The target is a mobilization protein from Bacteroides muris, possibly a single domain of it.

Target sequence: MQADHSRQMAEIERKHRRKIADKETKHKEEISFLKTVIAKAAAWFPYFREMLRIENLCRLIGFDERQTATLVKGKPLEYAGELYSEEHGRKFTTEKAGFQVVKDPTDGTRLVLAIDRKPIAEWFKEQFEKLRQNIRRPIQLQRKSRGMKL

Starting minibinder sequence: SPFRFLGLSASEAGILLALEADAALERFRRRARRAGRRGPTAAEREEIEEIIRFLRDVLEEIREELSERDRRIYRRALERWERLAEEWERA

Computed backbone of the complex, before any changes:
Amino acid sequence: MQADHSRQMAEIERKHRRKIADKETKHKEEISFLKTVIAKAAAWFPYFREMLRIENLCRLIGFDERQTATLVKGKPLEYAGELYSEEHGRKFTTEKAGFQVVKDPTDGTRLVLAIDRKPIAEWFKEQFEKLRQNIRRPIQLQRKSRGMKL
Amino acid sequence: SPFRFLGLSASEAGILLALEADAALERFRRRARRAGRRGPTAAEREEIEEIIRFLRDVLEEIREELSERDRRIYRRALERWERLAEEWERA
Repeated sequence: MQADHSRQMAEIERKHRRKIADKETKHKEEISFLKTVIAKAAAWFPYFREMLRIENLCRLIGFDERQTATLVKGKPLEYAGELYSEEHGRKFTTEKAGFQVVKDPTDGTRLVLAIDRKPIAEWFKEQFEKLRQNIRRPIQLQRKSRGMKL
Repeated sequence: SPFRFLGLSASEAGILLALEADAALERFRRRARRAGRRGPTAAEREEIEEIIRFLRDVLEEIREELSERDRRIYRRALERWERLAEEWERA
């Protein structure tokens, strides 16, 4: 009775481990196929290449999967919170702003992520410059933004 | 669908691929015309074969998730590529 129960439990555990291993192997194969499809689409199809680049940018900035999917489809997203700038190695905070992926006005073959109709790279540069000026100069010397909307 | 990570349904991905494939086909034709060639370079021939194989593989993967209309659109784009390859093999 006890010996038979121990053997049955060991067999159940062994079958469970095998099922987990098979599932992980299948998962790895699916990931490998997905990576191959993505790489080939990006290599041959400029719009997919730009979508992939934008998707990666959205993730690095800190958008979640749902927000990223919205932006990659070219749909507007309202967001307030932190944004990570890889170029400056730091986070910046935005108040409620409209985000959208649009064609680059200077190169119609490229996509750009815009924050309130400004390319986000330019917005990050402006935020970084403001930070540098606040550190190095008295607060009364801060440059006012004239007619610019955030 | 292998394009779910972009937030695309199989239909959205399939139609987008069909459009992008048509655009790429035109780029190959335009490149040949500008160079005065009647067919692909050796590198282009290999690339065209790879693209056709890729389009077939993706269709096989997603066809059950496509509507009949979207499957037909994708299939027609693939057929245009297959005809290009046949045309350029004879050249």

All structures and binding effects described here are computed predictions, not experimental findings.

Trial 1 combines I51W and F54L, and the predicted outcome against the starting design is a large loss. Both positions lie in the binder's second helix. In the parent, I51 rests against target W44, while F54 covers target V37, K40, W44 and F45. The variant cannot be placed on the target reliably, so its contacts are unknown. Tryptophan may crowd W44, or leucine may cover too little of the surface under the phenyl ring. Neither edit is kept.

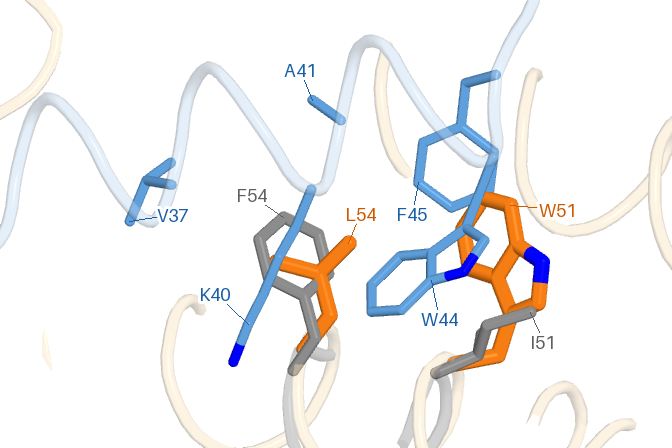
I51W and F54L are laid onto the parent's pose near target V37, K40, W44 and F45, with old side chains in gray, new ones in orange and target residues in blue. Dashes in these pictures mark polar contacts in a single prediction; the description keeps to bonds found in a majority of the models.

Trial 2 concerns F5L and W88F, which together help predicted binding. In the binder's N-terminal loop, F5 touches target I38 and L52, whereas L5 touches L34 and I38. Binder F3 now also reaches target I38, and binder R4 meets target L34 and forms a salt bridge with E30, although binder P2 and E61 leave target F33. The smaller hydrophobic side chain may let the loop settle differently. Position 88, in the third helix, has no lasting target contact with either residue, but an indirect contribution cannot be excluded. This variant becomes the parent.

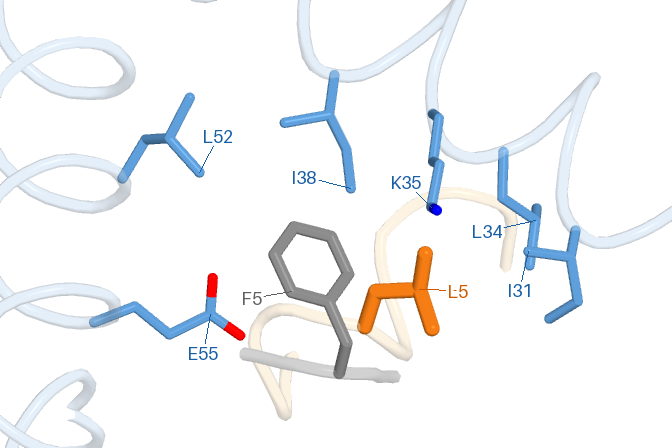
F5L is shown with target L34, I38, L52 and their neighbors.

In trial 3, with L8M and L17F, binding probably improves. Binder M8, in the loop, retains leucine's contact with target M51. In the first helix, L17 touches target F45 and F48, and F17 extends this to V37 and A41. The larger ring plausibly fills more of this hydrophobic patch, though the edits are not tested apart. Binder P2 and F3 also move toward target F33, with P2 leaving V37 and F3 leaving I38 and A41. Both edits are carried forward.

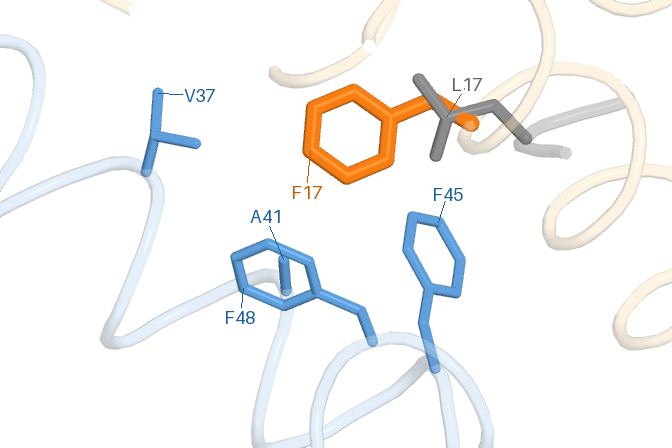
L17F is shown with target V37, A41, F45 and F48.

Trial 4 alters the binder by A21F and E47I, and its modelled grip is greatly loosened. In the parent, A21 in the first helix only grazes target F45, and E47 in the second lies against target W44. The variant adopts a different pose, with F21 on target V37 and A41, and I47 on target I31, L34 and K35. The ring may not fit where alanine sat, or the added hydrophobic surface may favor another docking arrangement. The parent is retained.

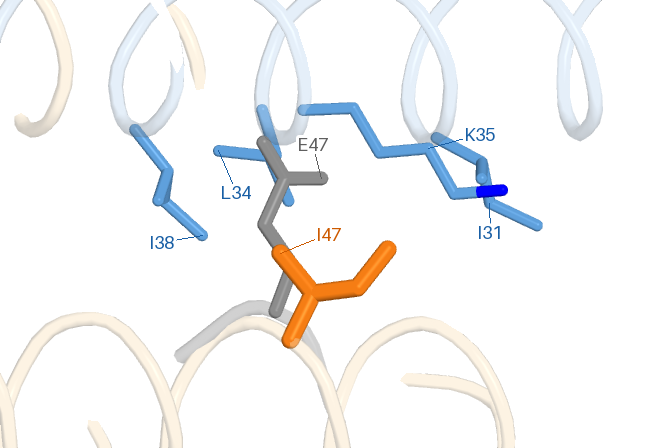
E47I is shown with target I31, L34, K35 and I38, with the parent laid onto the variant's pose.

Trial 5 introduces S1Q and F17Y, and predicted affinity goes down sharply. Neither residue at the binder's N-terminus holds a contact with the target. Y17 keeps target F45 and F48 but gives up the V37 and A41 contacts of F17. The pose shifts, and binder P2 and F3 leave target F33. A likely reading is that the tyrosine hydroxyl is poorly accommodated in this nonpolar patch. The edits are discarded.

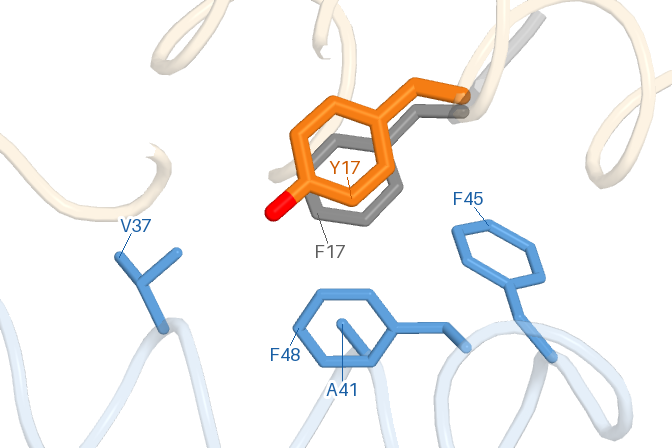
F17Y is shown with target V37, A41, F45 and F48.

In trial 6, the interaction made by the P2Y and E12I variant is predicted to lose much of the parent's strength. Binder P2 lies against target E30 and F33, and binder E12, in the first helix, forms a salt bridge with target K73. No dependable pose emerges for the variant. Isoleucine cannot pair with lysine, and tyrosine adds considerable bulk to the loop, so either could be responsible. The parent stands.

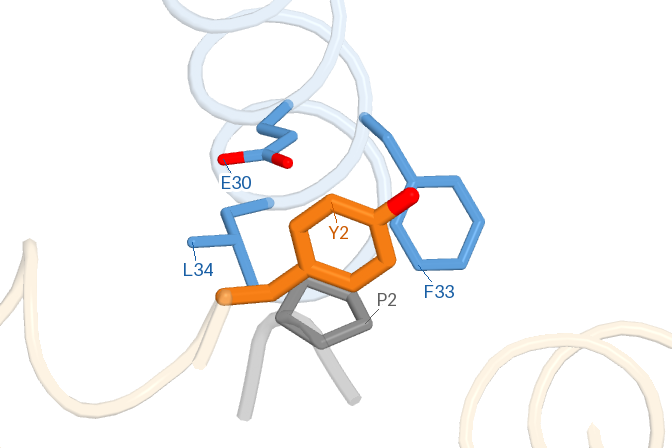
P2Y is shown with target E30, F33 and L34.

For trial 7, E47P with W81F, the computed outcome is a large loss. Binder E47 contacts target W44 in the parent, while W81, in the third helix, makes no persistent target contact. The variant's placement is uncertain. Proline lacks a backbone amide hydrogen and may distort the second helix, and shrinking W81 could disturb the binder's own packing. Neither edit is adopted.

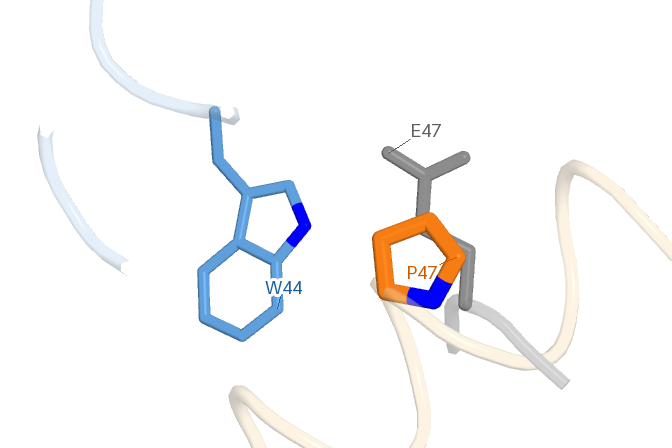
E47P is laid onto the parent's pose beside target W44.

Trial 8 turns to E20V and I51K, which severely hurt predicted binding. Binder E20, in the first helix, lies against target F45 and Y47 and hydrogen-bonds to the backbone of Y47 and F48. Valine cannot make those side-chain hydrogen bonds, and lysine puts a charge where binder I51 meets target W44. Both are plausible costs, but the variant has no reliable pose in which to examine them. The parent is unchanged.

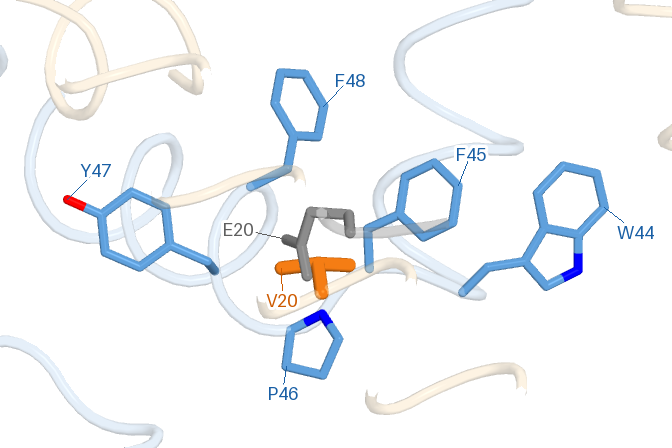
E20V is laid onto the parent's pose beside target W44, F45, P46, Y47 and F48.

In trial 9, with I52R and Y74A, binding probably deteriorates greatly. These positions, in the binder's second and third helices, have no stable target contact before or after editing. Elsewhere, binder F3, L5 and L6 lose target L34, H27 and I38, respectively. The contacts at the edited sites do not explain the result, which may reflect weaker packing within the binder. Both edits are dropped.

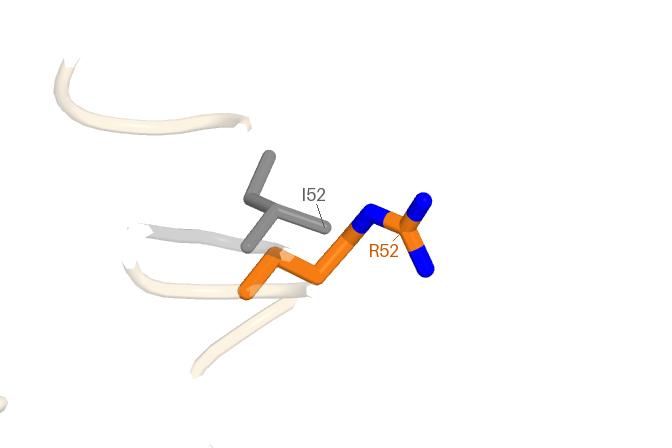
I52R is shown with no target residue close enough to be drawn.

Trial 10 alters the second helix by E50D and E61G, and the binder's predicted grip is loosened. Binder D50 still touches target W44, as E50 does, but G61 retains only a trace of the contact between E61 and target F33. In the loop, binder L6 gains target L52 and binder L5 loses target H27. Aspartate and glycine both favor helices less than glutamate, which may add to the cost of the reduced F33 contact. The parent is kept.

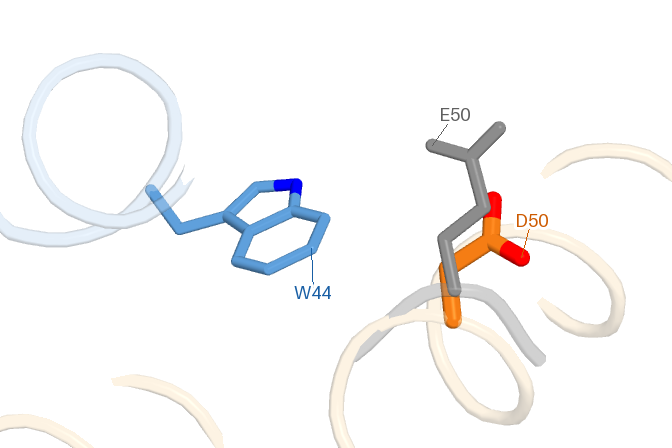
E50D is shown with target W44.

Trial 11 pairs R4W with E20D, and predicted affinity falls steeply. Binder R4 forms a salt bridge with target E30, whereas W4 finds no regular partner. Binder D20 stays against target F45 and Y47 and adds P46, but it hydrogen-bonds only to the Y47 backbone, losing the bond to F48. Aspartate may be too short to reach both. Binder P2 and F3 also leave target F33, and new contacts, including a backbone hydrogen bond from binder G7 to target E55, apparently do not compensate. Neither edit is retained.

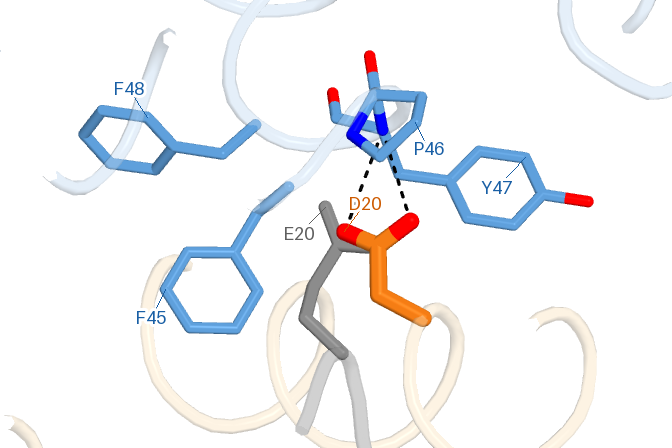
E20D is shown with target F45, P46, Y47 and F48.

In trial 12, the modelled interaction of the A24M and F54L variant is far weaker than the parent's. Binder A24, in the first helix, lightly brushes target F45, and binder F54 spans target V37, K40, A41, W44 and F45. The variant yields no trustworthy pose. Its sharing F54L with trial 1 suggests that the ring matters, although methionine could also crowd F45. The parent remains in place.

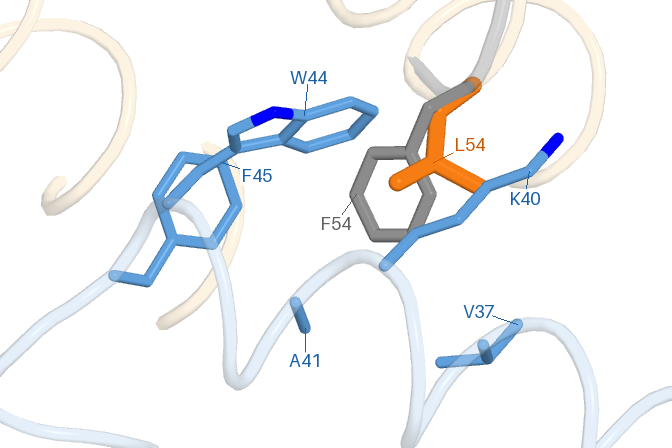
F54L is laid onto the parent's pose among target V37, K40, A41, W44 and F45.

For trial 13, P2S with F28L, the predicted outcome is a gain. Binder S2 gives up the contacts of P2 with target E30 and F33, and position 28, in the first helix, has no sustained target contact either way. The loop rearranges: binder L5 exchanges target H27 and L34 for I38 and F48, binder L6 gains target M51, and binder F3 leaves target V37. Removing proline's backbone constraint may let the leucines seat better, though F28L could also contribute. This variant becomes the parent.

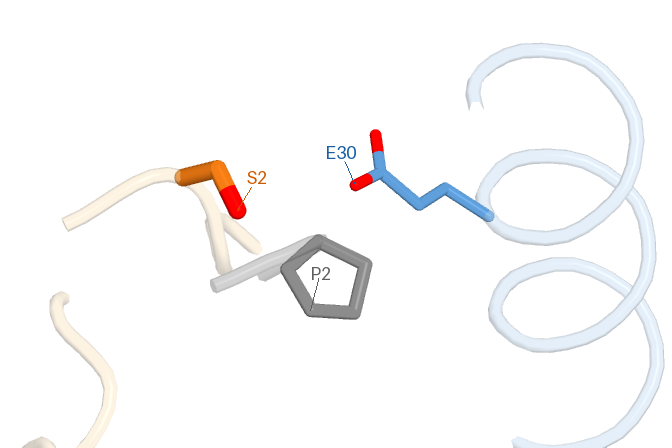
P2S is shown with target E30, with the parent laid onto the variant's pose.

Trial 14 examines F3V and L6A, which hurt predicted binding. Binder F3 rests on target L34, which V3 scarcely reaches. Binder L6 contacts target F48, M51, L52 and E55, of which A6 keeps only L52. Binder L5 picks up target V37, and binder M8 and L16 pick up target F48, but these seemingly do not replace the hydrophobic bulk removed from the loop. The edits are set aside.

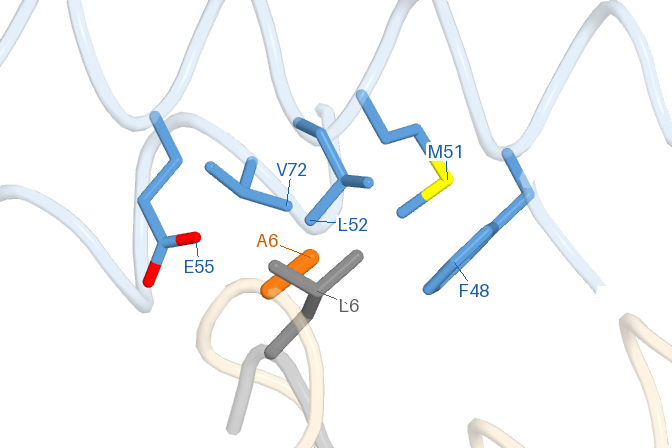
L6A is shown with target F48, M51, L52, E55 and V72.

In trial 15, with E47L and F54L, binding probably deteriorates by a wide margin. The pose changes, and binder L47 meets target I31, L34, K35 and I38 in place of W44. Binder L54 touches target I38 and A41, where F54 covers V37, K40, A41 and F45. Position 47 lands much as it does in trial 4, suggesting that an aliphatic residue here encourages an alternative docking. F54L confounds that reading, and neither edit is kept.

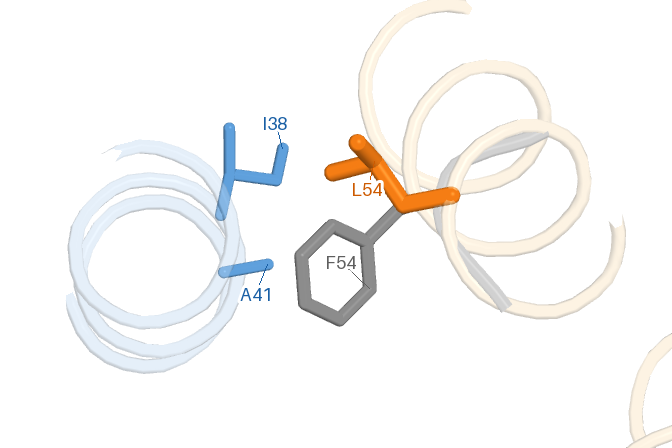
F54L is shown with target I38 and A41, with the parent laid onto the variant's pose.

Trial 16 alters the binder by F17R and F54R, and its computed grip is drastically loosened. In the parent, both rings contact target V37, A41 and F45, with F17 also reaching F48 and F54 reaching K40. The variant has no well-defined placement. Burying arginines against this largely nonpolar surface, close to target K40, is presumably costly. The parent is retained.

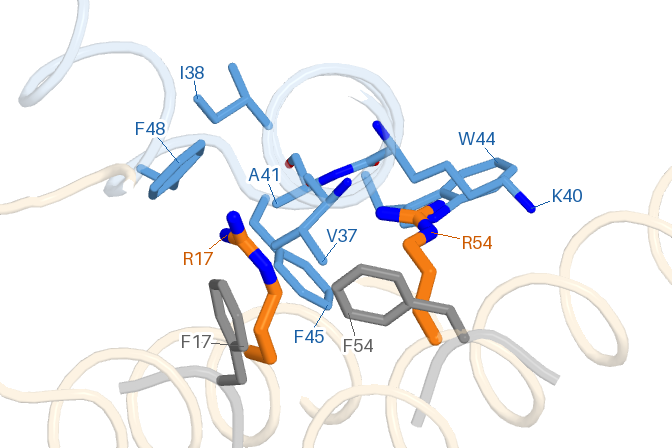
F17R and F54R are laid onto the parent's pose among target V37, K40, A41, F45, F48 and their neighbors.

Trial 17 combines E12S and L16F in the first helix, and predicted affinity goes down. Binder S12 hydrogen-bonds to target E55 instead of forming E12's salt bridge with K73. Binder F16 adds target F45 and F48 to the Y47 and M51 contacts of L16. However, the pose shifts, and binder L5 and L6 both lose target F48, with L5 also leaving I38. The ring may displace these leucines, and the missing salt bridge may add to the cost. Neither edit is carried forward.

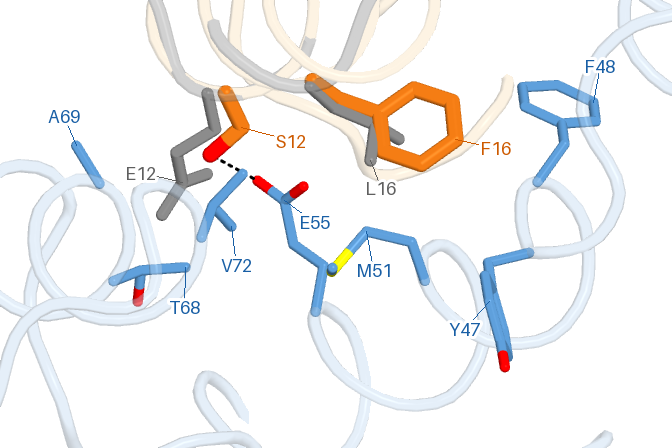
E12S and L16F are shown with target Y47, F48, M51, E55 and their neighbors, with the parent laid onto the variant's pose.

The best design is that of trial 13, carrying P2S, F5L, L8M, L17F, F28L and W88F. It is predicted to bind far better than the starting design, through a confidently modelled interface.

Final sequence: SSFRLLGMSASEAGILFALEADAALERLRRRARRAGRRGPTAAEREEIEEIIRFLRDVLEEIREELSERDRRIYRRALERWERLAEEFERA

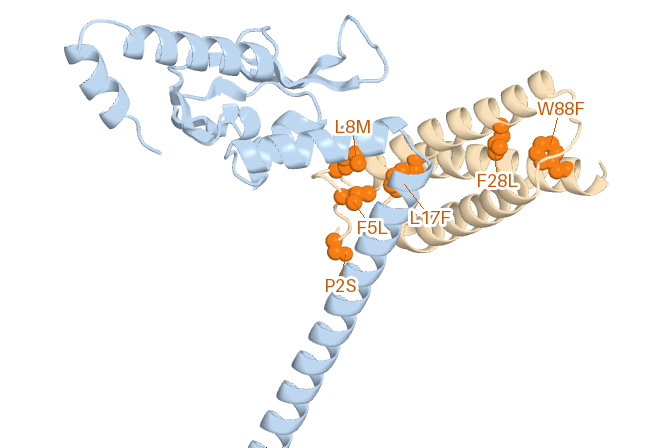
The final complex is shown with the target in pale blue, the binder in pale orange and side chains that differ from the start as orange spheres.

Because the edits come in pairs, preferences at single positions are inferences. The predictions favor a binder that covers target V37, A41, F45 and F48 with phenylalanines at positions 17 and 54. In the loop, they favor serine at 2 and substantial hydrophobic residues, with F3 on target L34 and L5, L6 and M8 across target I38, F48, M51 and L52. Binder L16 adjoins them on target Y47 and M51.

The favored polar contacts come from binder E20 to the backbone of target Y47 and F48, and from binder E12 to target K73. Binder R27 hydrogen-bonds to the backbone of target W44 but is never varied, and binder R4 ends up near the like charge of target K73. Binder E47, E50 and I51 lie against target W44, and binder E61 against target F33.

The predictions disfavor variants with a hydroxyl or charge at binder position 17, leucine or arginine at 54, a shorter side chain at 20, or no acid at 12. The same holds for added bulk at 16, 21 or 24, smaller residues at 3 and 6, aliphatic residues at 47, and proline or glycine in the second helix. Positions away from the interface, such as 52 and 74, also warrant care, since editing them can lower predicted affinity substantially.